The chemical problem at this site is to cover a largely greasy surface, made of aliphatic and aromatic side chains on helices, strands and loops, without stranding the polar and acidic groups scattered among them. The target is a TF-B3 domain-containing protein from Eutrema salsugineum, and the binder is a helical miniprotein of 72 residues. All structures and binding changes here are computed, and none is measured at the bench.

Target: MAQDQEHNQDEELNLELGLALYDPWVIKKTLYDSDVSQQGRLNLPRQDFEDFIIPEMAGDLVQNLGNGVKVKALVVDEEEHIVTFKRKSNGSYILCAGWSAIVKANNFQTNDLIGFCWVNSSDRFYLQRIN

Starting binder, the first incumbent: SLSNEGALEFYLMLREAMRETGDEEEALEKLLSELREMIEAVRGKDPAREEMLKRMAARAEEALREVRARRQ

## Mutant 1

The binder substitutions are Tyr11Asn/Glu24His. Tyr11, on helix 1, lies against the target's Leu15, Gly18, Pro24 and Trp25 and hydrogen-bonds to its Gln128. Glu24, on helix 2, grazes target Leu17.

The short version: likely much worse binding. No reliable pose emerges. Asparagine is probably too short to replace both the ring's packing and the hydroxyl's reach, though His24 may share the blame.

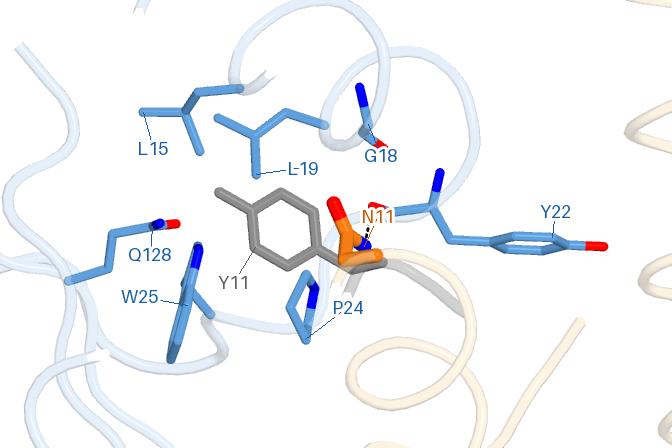
Binder Tyr11Asn near target Pro24, Trp25 and Gln128, with the old side chain gray, the new one orange and target residues blue. These views use one predicted model apiece and draw its polar contacts as dashes; only those that persist from model to model count as bonds in the text.

## Mutant 2

In Leu8Ser/Arg59Tyr, the original Leu8 of helix 1 sits among the target's Pro24, Trp25, Cys117 and Tyr126. Arg59, on helix 3, rests on target Leu21 and Tyr22.

This variant is predicted to perform far worse than the incumbent, and cannot be placed with confidence. A small, polar serine plausibly leaves the hydrophobic pocket unfilled.

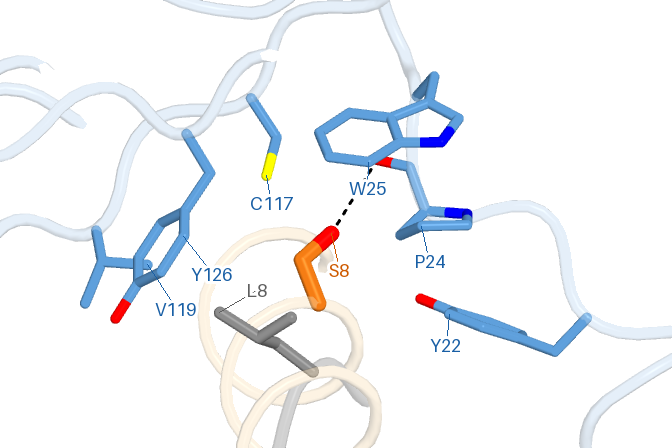
Binder Leu8Ser beside target Pro24, Trp25, Cys117 and Tyr126.

## Mutant 3

Next is Asn4Gln/Glu62Arg. Asn4, early in helix 1, only brushes the target's Val26, Phe52 and Glu56. Glu62, on helix 3, has no lasting contact.

If the binder takes on this pair, its engagement will likely be enhanced, and the mutant becomes the incumbent. Gln4 packs against target Val26 and hydrogen-bonds to the Phe52 backbone, while Arg62 stays unengaged. The binder shifts: its Leu14 gains target Leu19 and Tyr22, and its Phe10 leaves Leu21. Glutamine's extra methylene may bring the amide within bonding range, although a charge effect from Arg62 is not excluded.

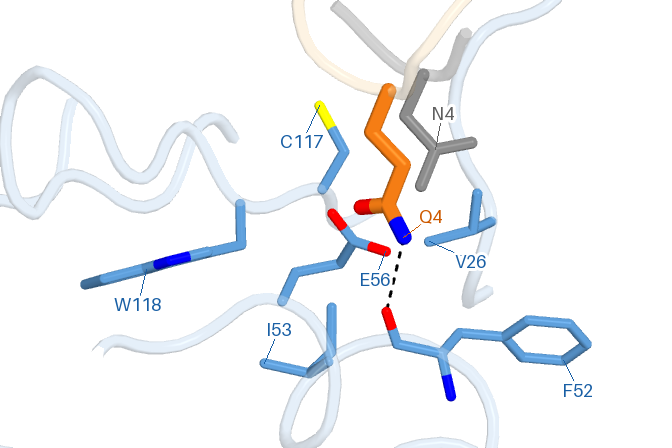
Binder Asn4Gln with target Val26, Phe52, Glu56 and Trp118.

## Mutant 4

Gln4Arg/Leu8Lys replaces the glutamine bonded to the target's Phe52 backbone and the leucine seated by its Trp25 and Tyr126.

The resulting binder is predicted to be far looser than the incumbent, with no dependable pose. Burying lysine's charge in a nonpolar pocket would be costly, and arginine may fit poorly where the amide sat.

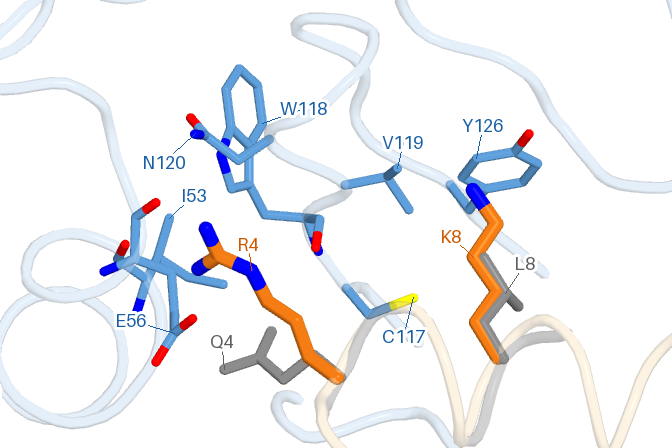
Binder Gln4Arg/Leu8Lys, laid onto the earlier pose, near target Glu56, Cys117, Trp118 and Tyr126.

## Mutant 5

Leu8Ser/Phe10Ile changes the binder's pocket leucine along with Phe10, a helix 1 ring resting on target Tyr22.

In short, binding is likely much worse, and no convincing complex forms. Serine at position 8 has now fared badly with different partners, which suggests that the pocket needs nonpolar bulk, though neither mutant isolates it.

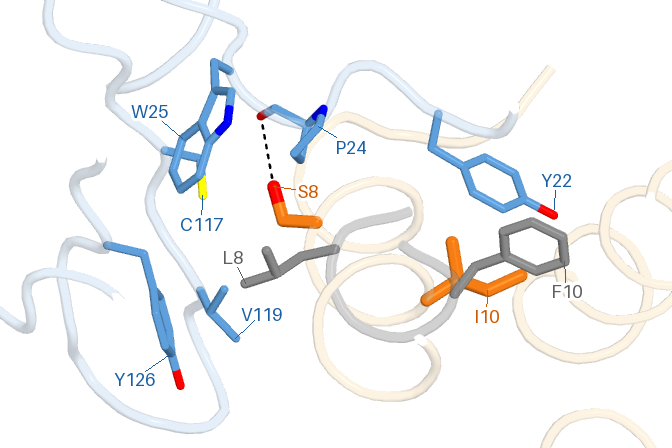
Binder Leu8Ser/Phe10Ile with target Tyr22, Pro24, Trp25 and Tyr126.

## Mutant 6

Glu5Arg/Arg15Tyr alters two charges on helix 1. Glu5 touches the target's Val119 and hydrogen-bonds to its Ser121. Arg15 lies on target Leu19 and forms a salt bridge with Asp77.

The variant is computed to perform far below the incumbent, and its placement is uncertain. Tyrosine cannot supply the charge that pairs with Asp77, a plausible cause, but the reversal at position 5 could also contribute.

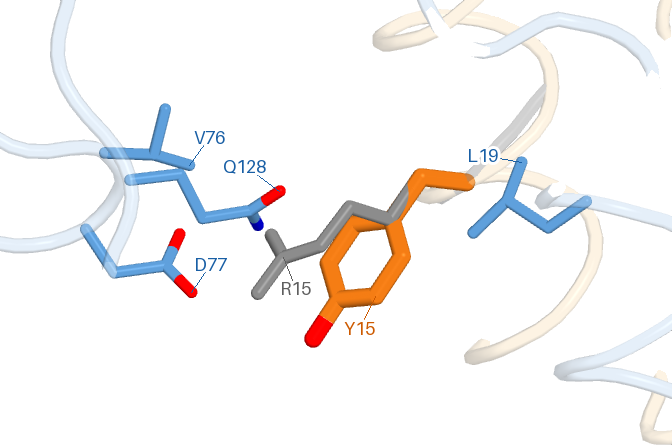
Binder Arg15Tyr, laid onto the earlier pose, near target Leu19, Val76 and Asp77.

## Mutant 7

The pair is Leu8Ile/Tyr11Met. Leu8 fills the pocket by target Trp25, while Tyr11 now contacts the target's Leu19, Asp23 and Pro24 and still hydrogen-bonds to Gln128.

With these substitutions, engagement will likely be severely impaired. No trustworthy pose is found. Isoleucine retains leucine's size and greasiness, whereas methionine gives up both ring and hydroxyl, so position 11 is the likelier cause.

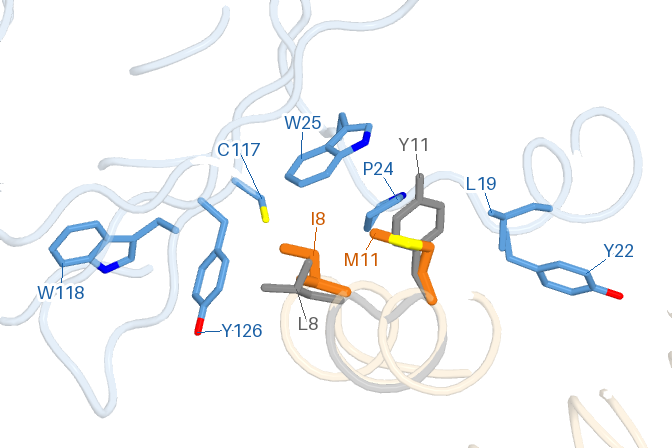
Binder Leu8Ile/Tyr11Met, laid onto the earlier pose, with target Leu19, Pro24, Trp25 and Tyr126.

## Mutant 8

Phe10Leu/Leu14Tyr changes residues a turn apart on helix 1. Both touch target Tyr22, and Leu14 also reaches Leu19.

The modelled result is a much looser binder than the incumbent. Both new side chains still meet Tyr22, joined by binder Leu28, but position 14 loses Leu19 and binder Glu5 loses its bond to Ser121. Moving the aromatic bulk along the helix may spoil the fit, though these modest changes hardly explain so large a drop.

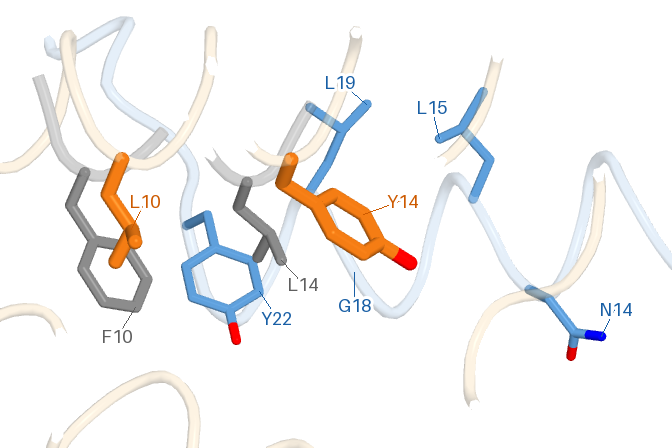
Binder Phe10Leu/Leu14Tyr beside target Gly18, Leu19 and Tyr22.

## Mutant 9

Phe10His/Tyr11Met replaces adjacent binder rings, one lying on target Tyr22 and the other spanning Pro24 and Gln128.

The short version here is likely much worse binding. His10 finds no stable partner, and Met11 touches target Pro24 and Trp25 without bonding to Gln128. The pose moves, drawing binder Leu8 off Trp25 and Leu14 off Tyr22. The original rings may together hold the helix in register.

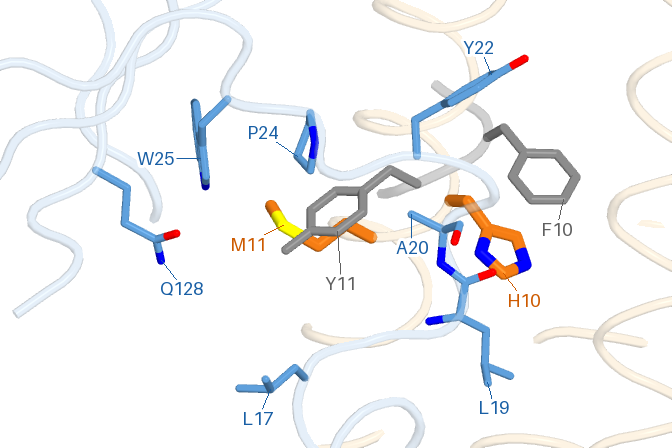
Binder Phe10His/Tyr11Met with target Tyr22, Pro24, Trp25 and Gln128.

## Mutant 10

Glu5Leu/Arg59Phe puts hydrophobes in place of the binder's Glu5, which meets target Val119 and Ser121, and Arg59, which leans on Tyr22.

Against the target, this variant is expected to perform far worse than the incumbent. With no credible pose, contacts cannot explain why. Both aromatic replacements of Arg59 have fared badly, so a rigid ring may not suit that position.

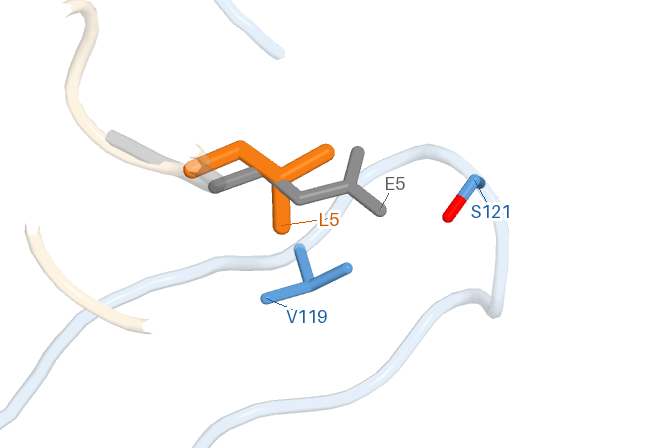
Binder Glu5Leu, laid onto the earlier pose, near target Val119 and Ser121.

## Mutant 11

Phe10Leu/Arg59Lys makes conservative changes to two binder residues that touch target Tyr22.

If the binder adopts them, engagement will likely be greatly weakened. Lys59 keeps Tyr22, but Leu10 loses steady contact, the pose slides, and binder Leu14 and Arg15 leave target Leu19. Every mutant lacking Phe10 has fallen sharply, hinting that its broad, nonpolar ring matters, although it is never changed alone.

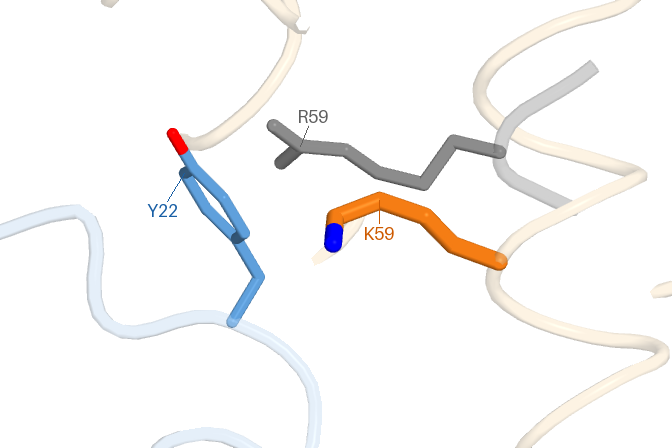
Binder Arg59Lys beside target Tyr22.

## Mutant 12

Leu8Ile/Leu14Met reshapes the binder leucine in the target's Trp25 pocket and the one lying on its Leu19 and Tyr22.

The result is predicted to be a tighter binder, and it becomes the incumbent. Ile8 keeps the same pocket partners, and Met14 retains Tyr22 but not Leu19. Binder Gln4 gains a hydrogen bond to the target's Trp118 backbone, and binder Glu24 gains one to Tyr22. Subtle repacking may let these polar groups settle. Since Ile8 is tolerated here, Met11 looks more responsible for mutant 7.

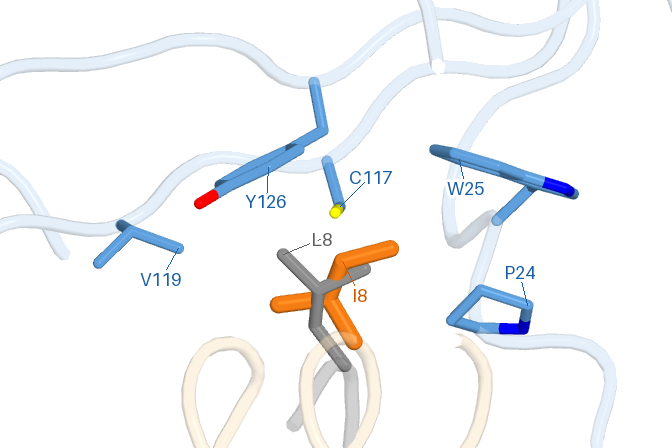
Binder Leu8Ile among target Pro24, Trp25, Cys117 and Tyr126.

## Mutant 13

Ile8Leu/Arg59Thr restores leucine to the pocket by target Trp25 and shortens Arg59, which now only skims target Leu21 and Tyr22.

In brief, binding is likely worse. Leu8 has the same neighbors as isoleucine and Thr59 packs against target Leu21, but binder Gln4 loses its bond to the Trp118 backbone. That bond comes and goes with Ile8, suggesting that the branched side chain helps position the start of the helix.

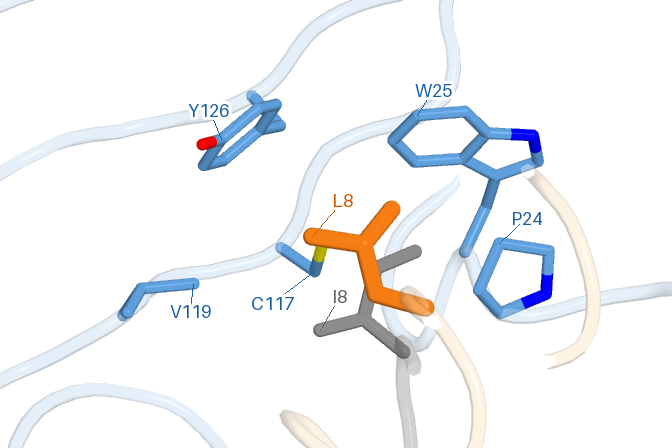
Binder Ile8Leu with target Pro24, Trp25, Cys117 and Tyr126.

## Mutant 14

In Glu5Gly/Ala63Val, the outgoing Glu5 touches target Val119 and bonds to Ser121, while Ala63, on helix 3, touches target Tyr22.

This variant is predicted to perform better than the incumbent and takes its place. Val63 covers target Leu21 as well as Tyr22, and Gly5 scarcely reaches Val119. The pose adjusts, and both the Ser121 bond and binder Arg19's salt bridge to Asp77 disappear, so these seem dispensable. Valine's added nonpolar surface may drive the gain, or glycine may allow a closer approach.

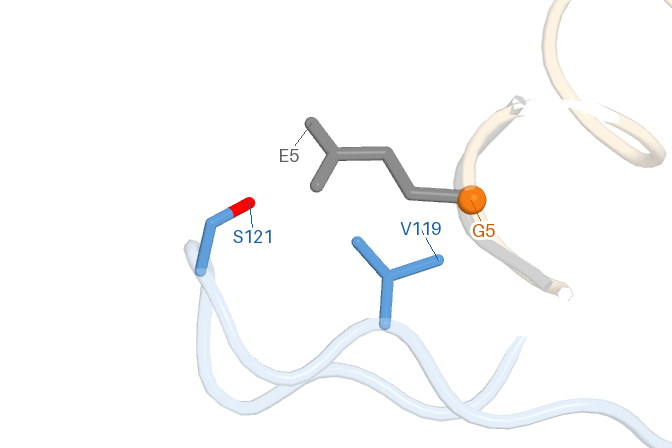
Binder Glu5Gly near target Val119 and Ser121.

## Mutant 15

Met18Leu/Val63Trp changes the helix 1 methionine touching target Leu13 and the valine covering target Leu21 and Tyr22.

With this pair, engagement will likely be strongly impaired. Trp63 meets target Gly18 and Tyr22, while Leu18 moves to Leu19. In the shifted pose, binder Met14 loses Tyr22 and Glu24 loses its hydrogen bond to it. The large indole may disrupt the cluster around that tyrosine, though leucine's shorter reach could also matter.

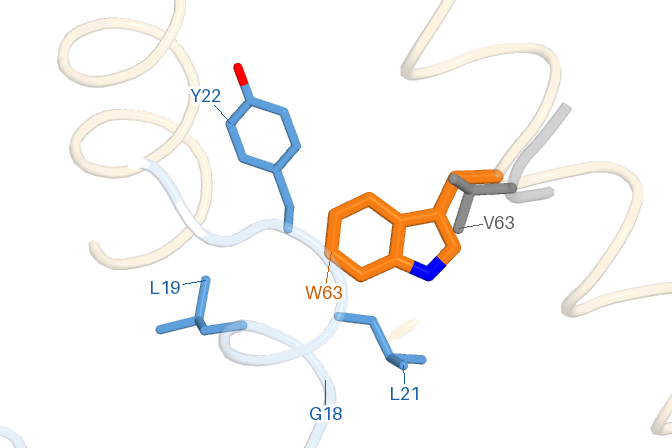
Binder Val63Trp with target Gly18, Leu21 and Tyr22.

## Mutant 16

Glu24Arg/Arg70Tyr replaces the binder glutamate that packs against target Leu17 and bonds to Tyr22, along with a helix 3 arginine that has no regular partner.

The resulting binder is expected to be far looser than the incumbent. The pose changes, with Arg24 on target Leu19 and Tyr70 on target Glu11. Arginine cannot accept a hydrogen bond from the Tyr22 hydroxyl as a carboxylate can, which may account for part of the loss.

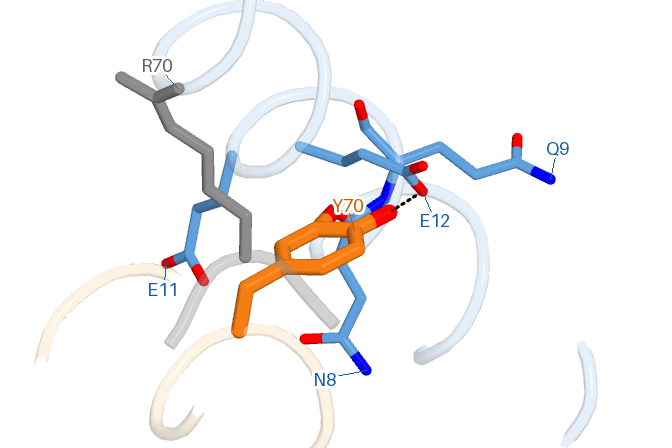
Binder Arg70Tyr near target Gln9, Glu11 and Glu12, with the old binder laid onto the new pose.

## Mutant 17

Gln4Asn/Ile8Leu reverts two binder positions. Gln4 touches target Val26 and bonds to the Phe52 and Trp118 backbones, and Ile8 occupies the Trp25 pocket.

The short version: likely worse binding. Asn4 keeps only the Trp118 bond, Leu8 loses target Cys117, and binder Leu12 slips off Val76 as the pose moves. Asparagine seems too short to span both backbone sites. The Trp118 bond survives with Leu8, so it does not strictly require isoleucine.

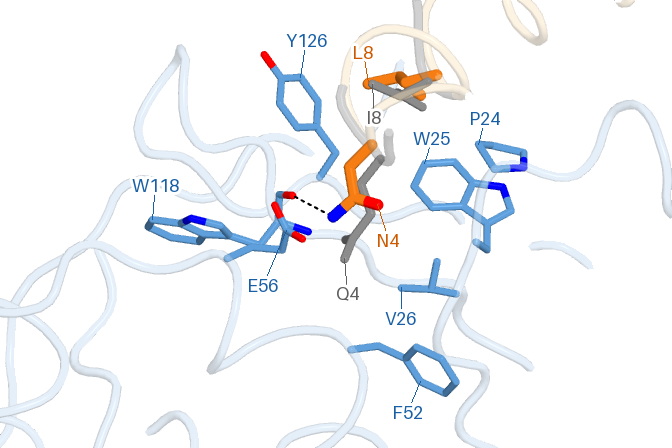
Binder Gln4Asn/Ile8Leu with target Trp25, Val26, Phe52 and Trp118.

## Mutant 18

Arg15Ser/Glu24Asp shortens the binder's salt-bridge partner for target Asp77 and its hydrogen-bond partner for target Tyr22.

The variant is predicted to perform far worse than the incumbent, and no settled pose results. Serine cannot form the salt bridge, and aspartate may fall short of the tyrosine. Either loss could be responsible.

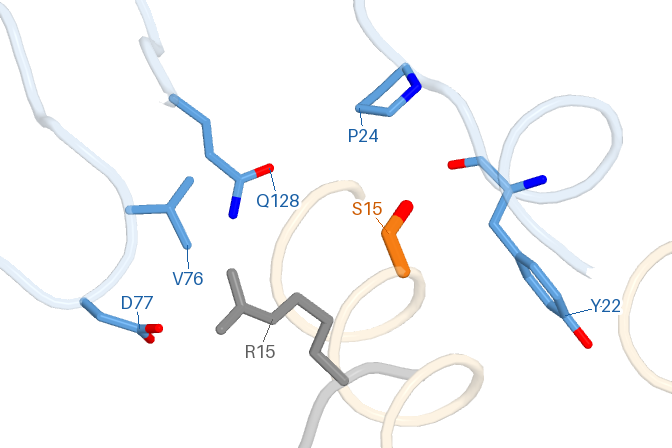
Binder Arg15Ser, laid onto the earlier pose, near target Val76, Asp77 and Gln128.

## What the target wants

The best design is mutant 14, which carries Asn4Gln/Glu5Gly/Leu8Ile/Leu14Met/Glu62Arg/Ala63Val. It is predicted to bind far better than the start, with a confidently modelled interface.

Final binder: SLSQGGAIEFYLMMREAMRETGDEEEALEKLLSELREMIEAVRGKDPAREEMLKRMAARAERVLREVRARRQ

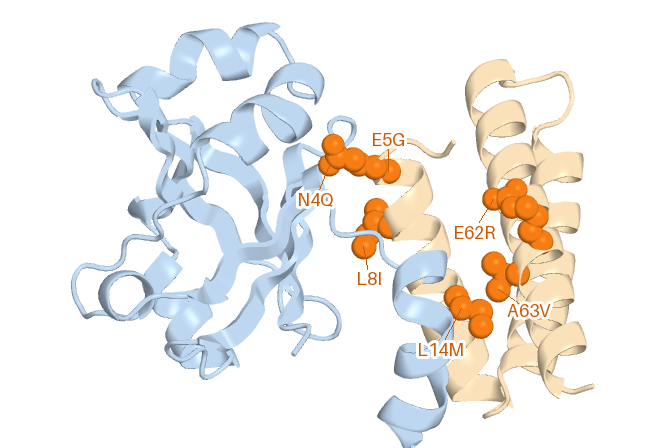
The final complex, with the target pale blue, the binder pale orange and the side chains that differ from the start as orange spheres.

Because substitutions always come in pairs, each positional preference is an inference. The predictions favor an interface carried by binder helix 1. Position 4 wants an amide long enough to reach the target's Phe52 and Trp118 backbones. Position 8 wants an aliphatic side chain, preferably isoleucine, for the pocket formed by target Pro24, Trp25, Cys117 and Tyr126. Tyrosine at 11 combines packing with a hydrogen bond to target Gln128, and arginine at 15 pairs with target Asp77.

Around the target's Tyr22, the predictions favor a snug cluster of binder Phe10, Met14, Leu28 and Val63, with Glu24 bonding to the hydroxyl. Binder Leu12 and Met18 extend the nonpolar contact to target Val76 and Leu13, and position 5 can do without a side chain.

The predictions disfavor polar or charged residues at binder position 8, loss of the rings at 10 and 11, loss of Arg15's charge, replacement of Glu24, and new aromatic bulk at 14, 59 or 63.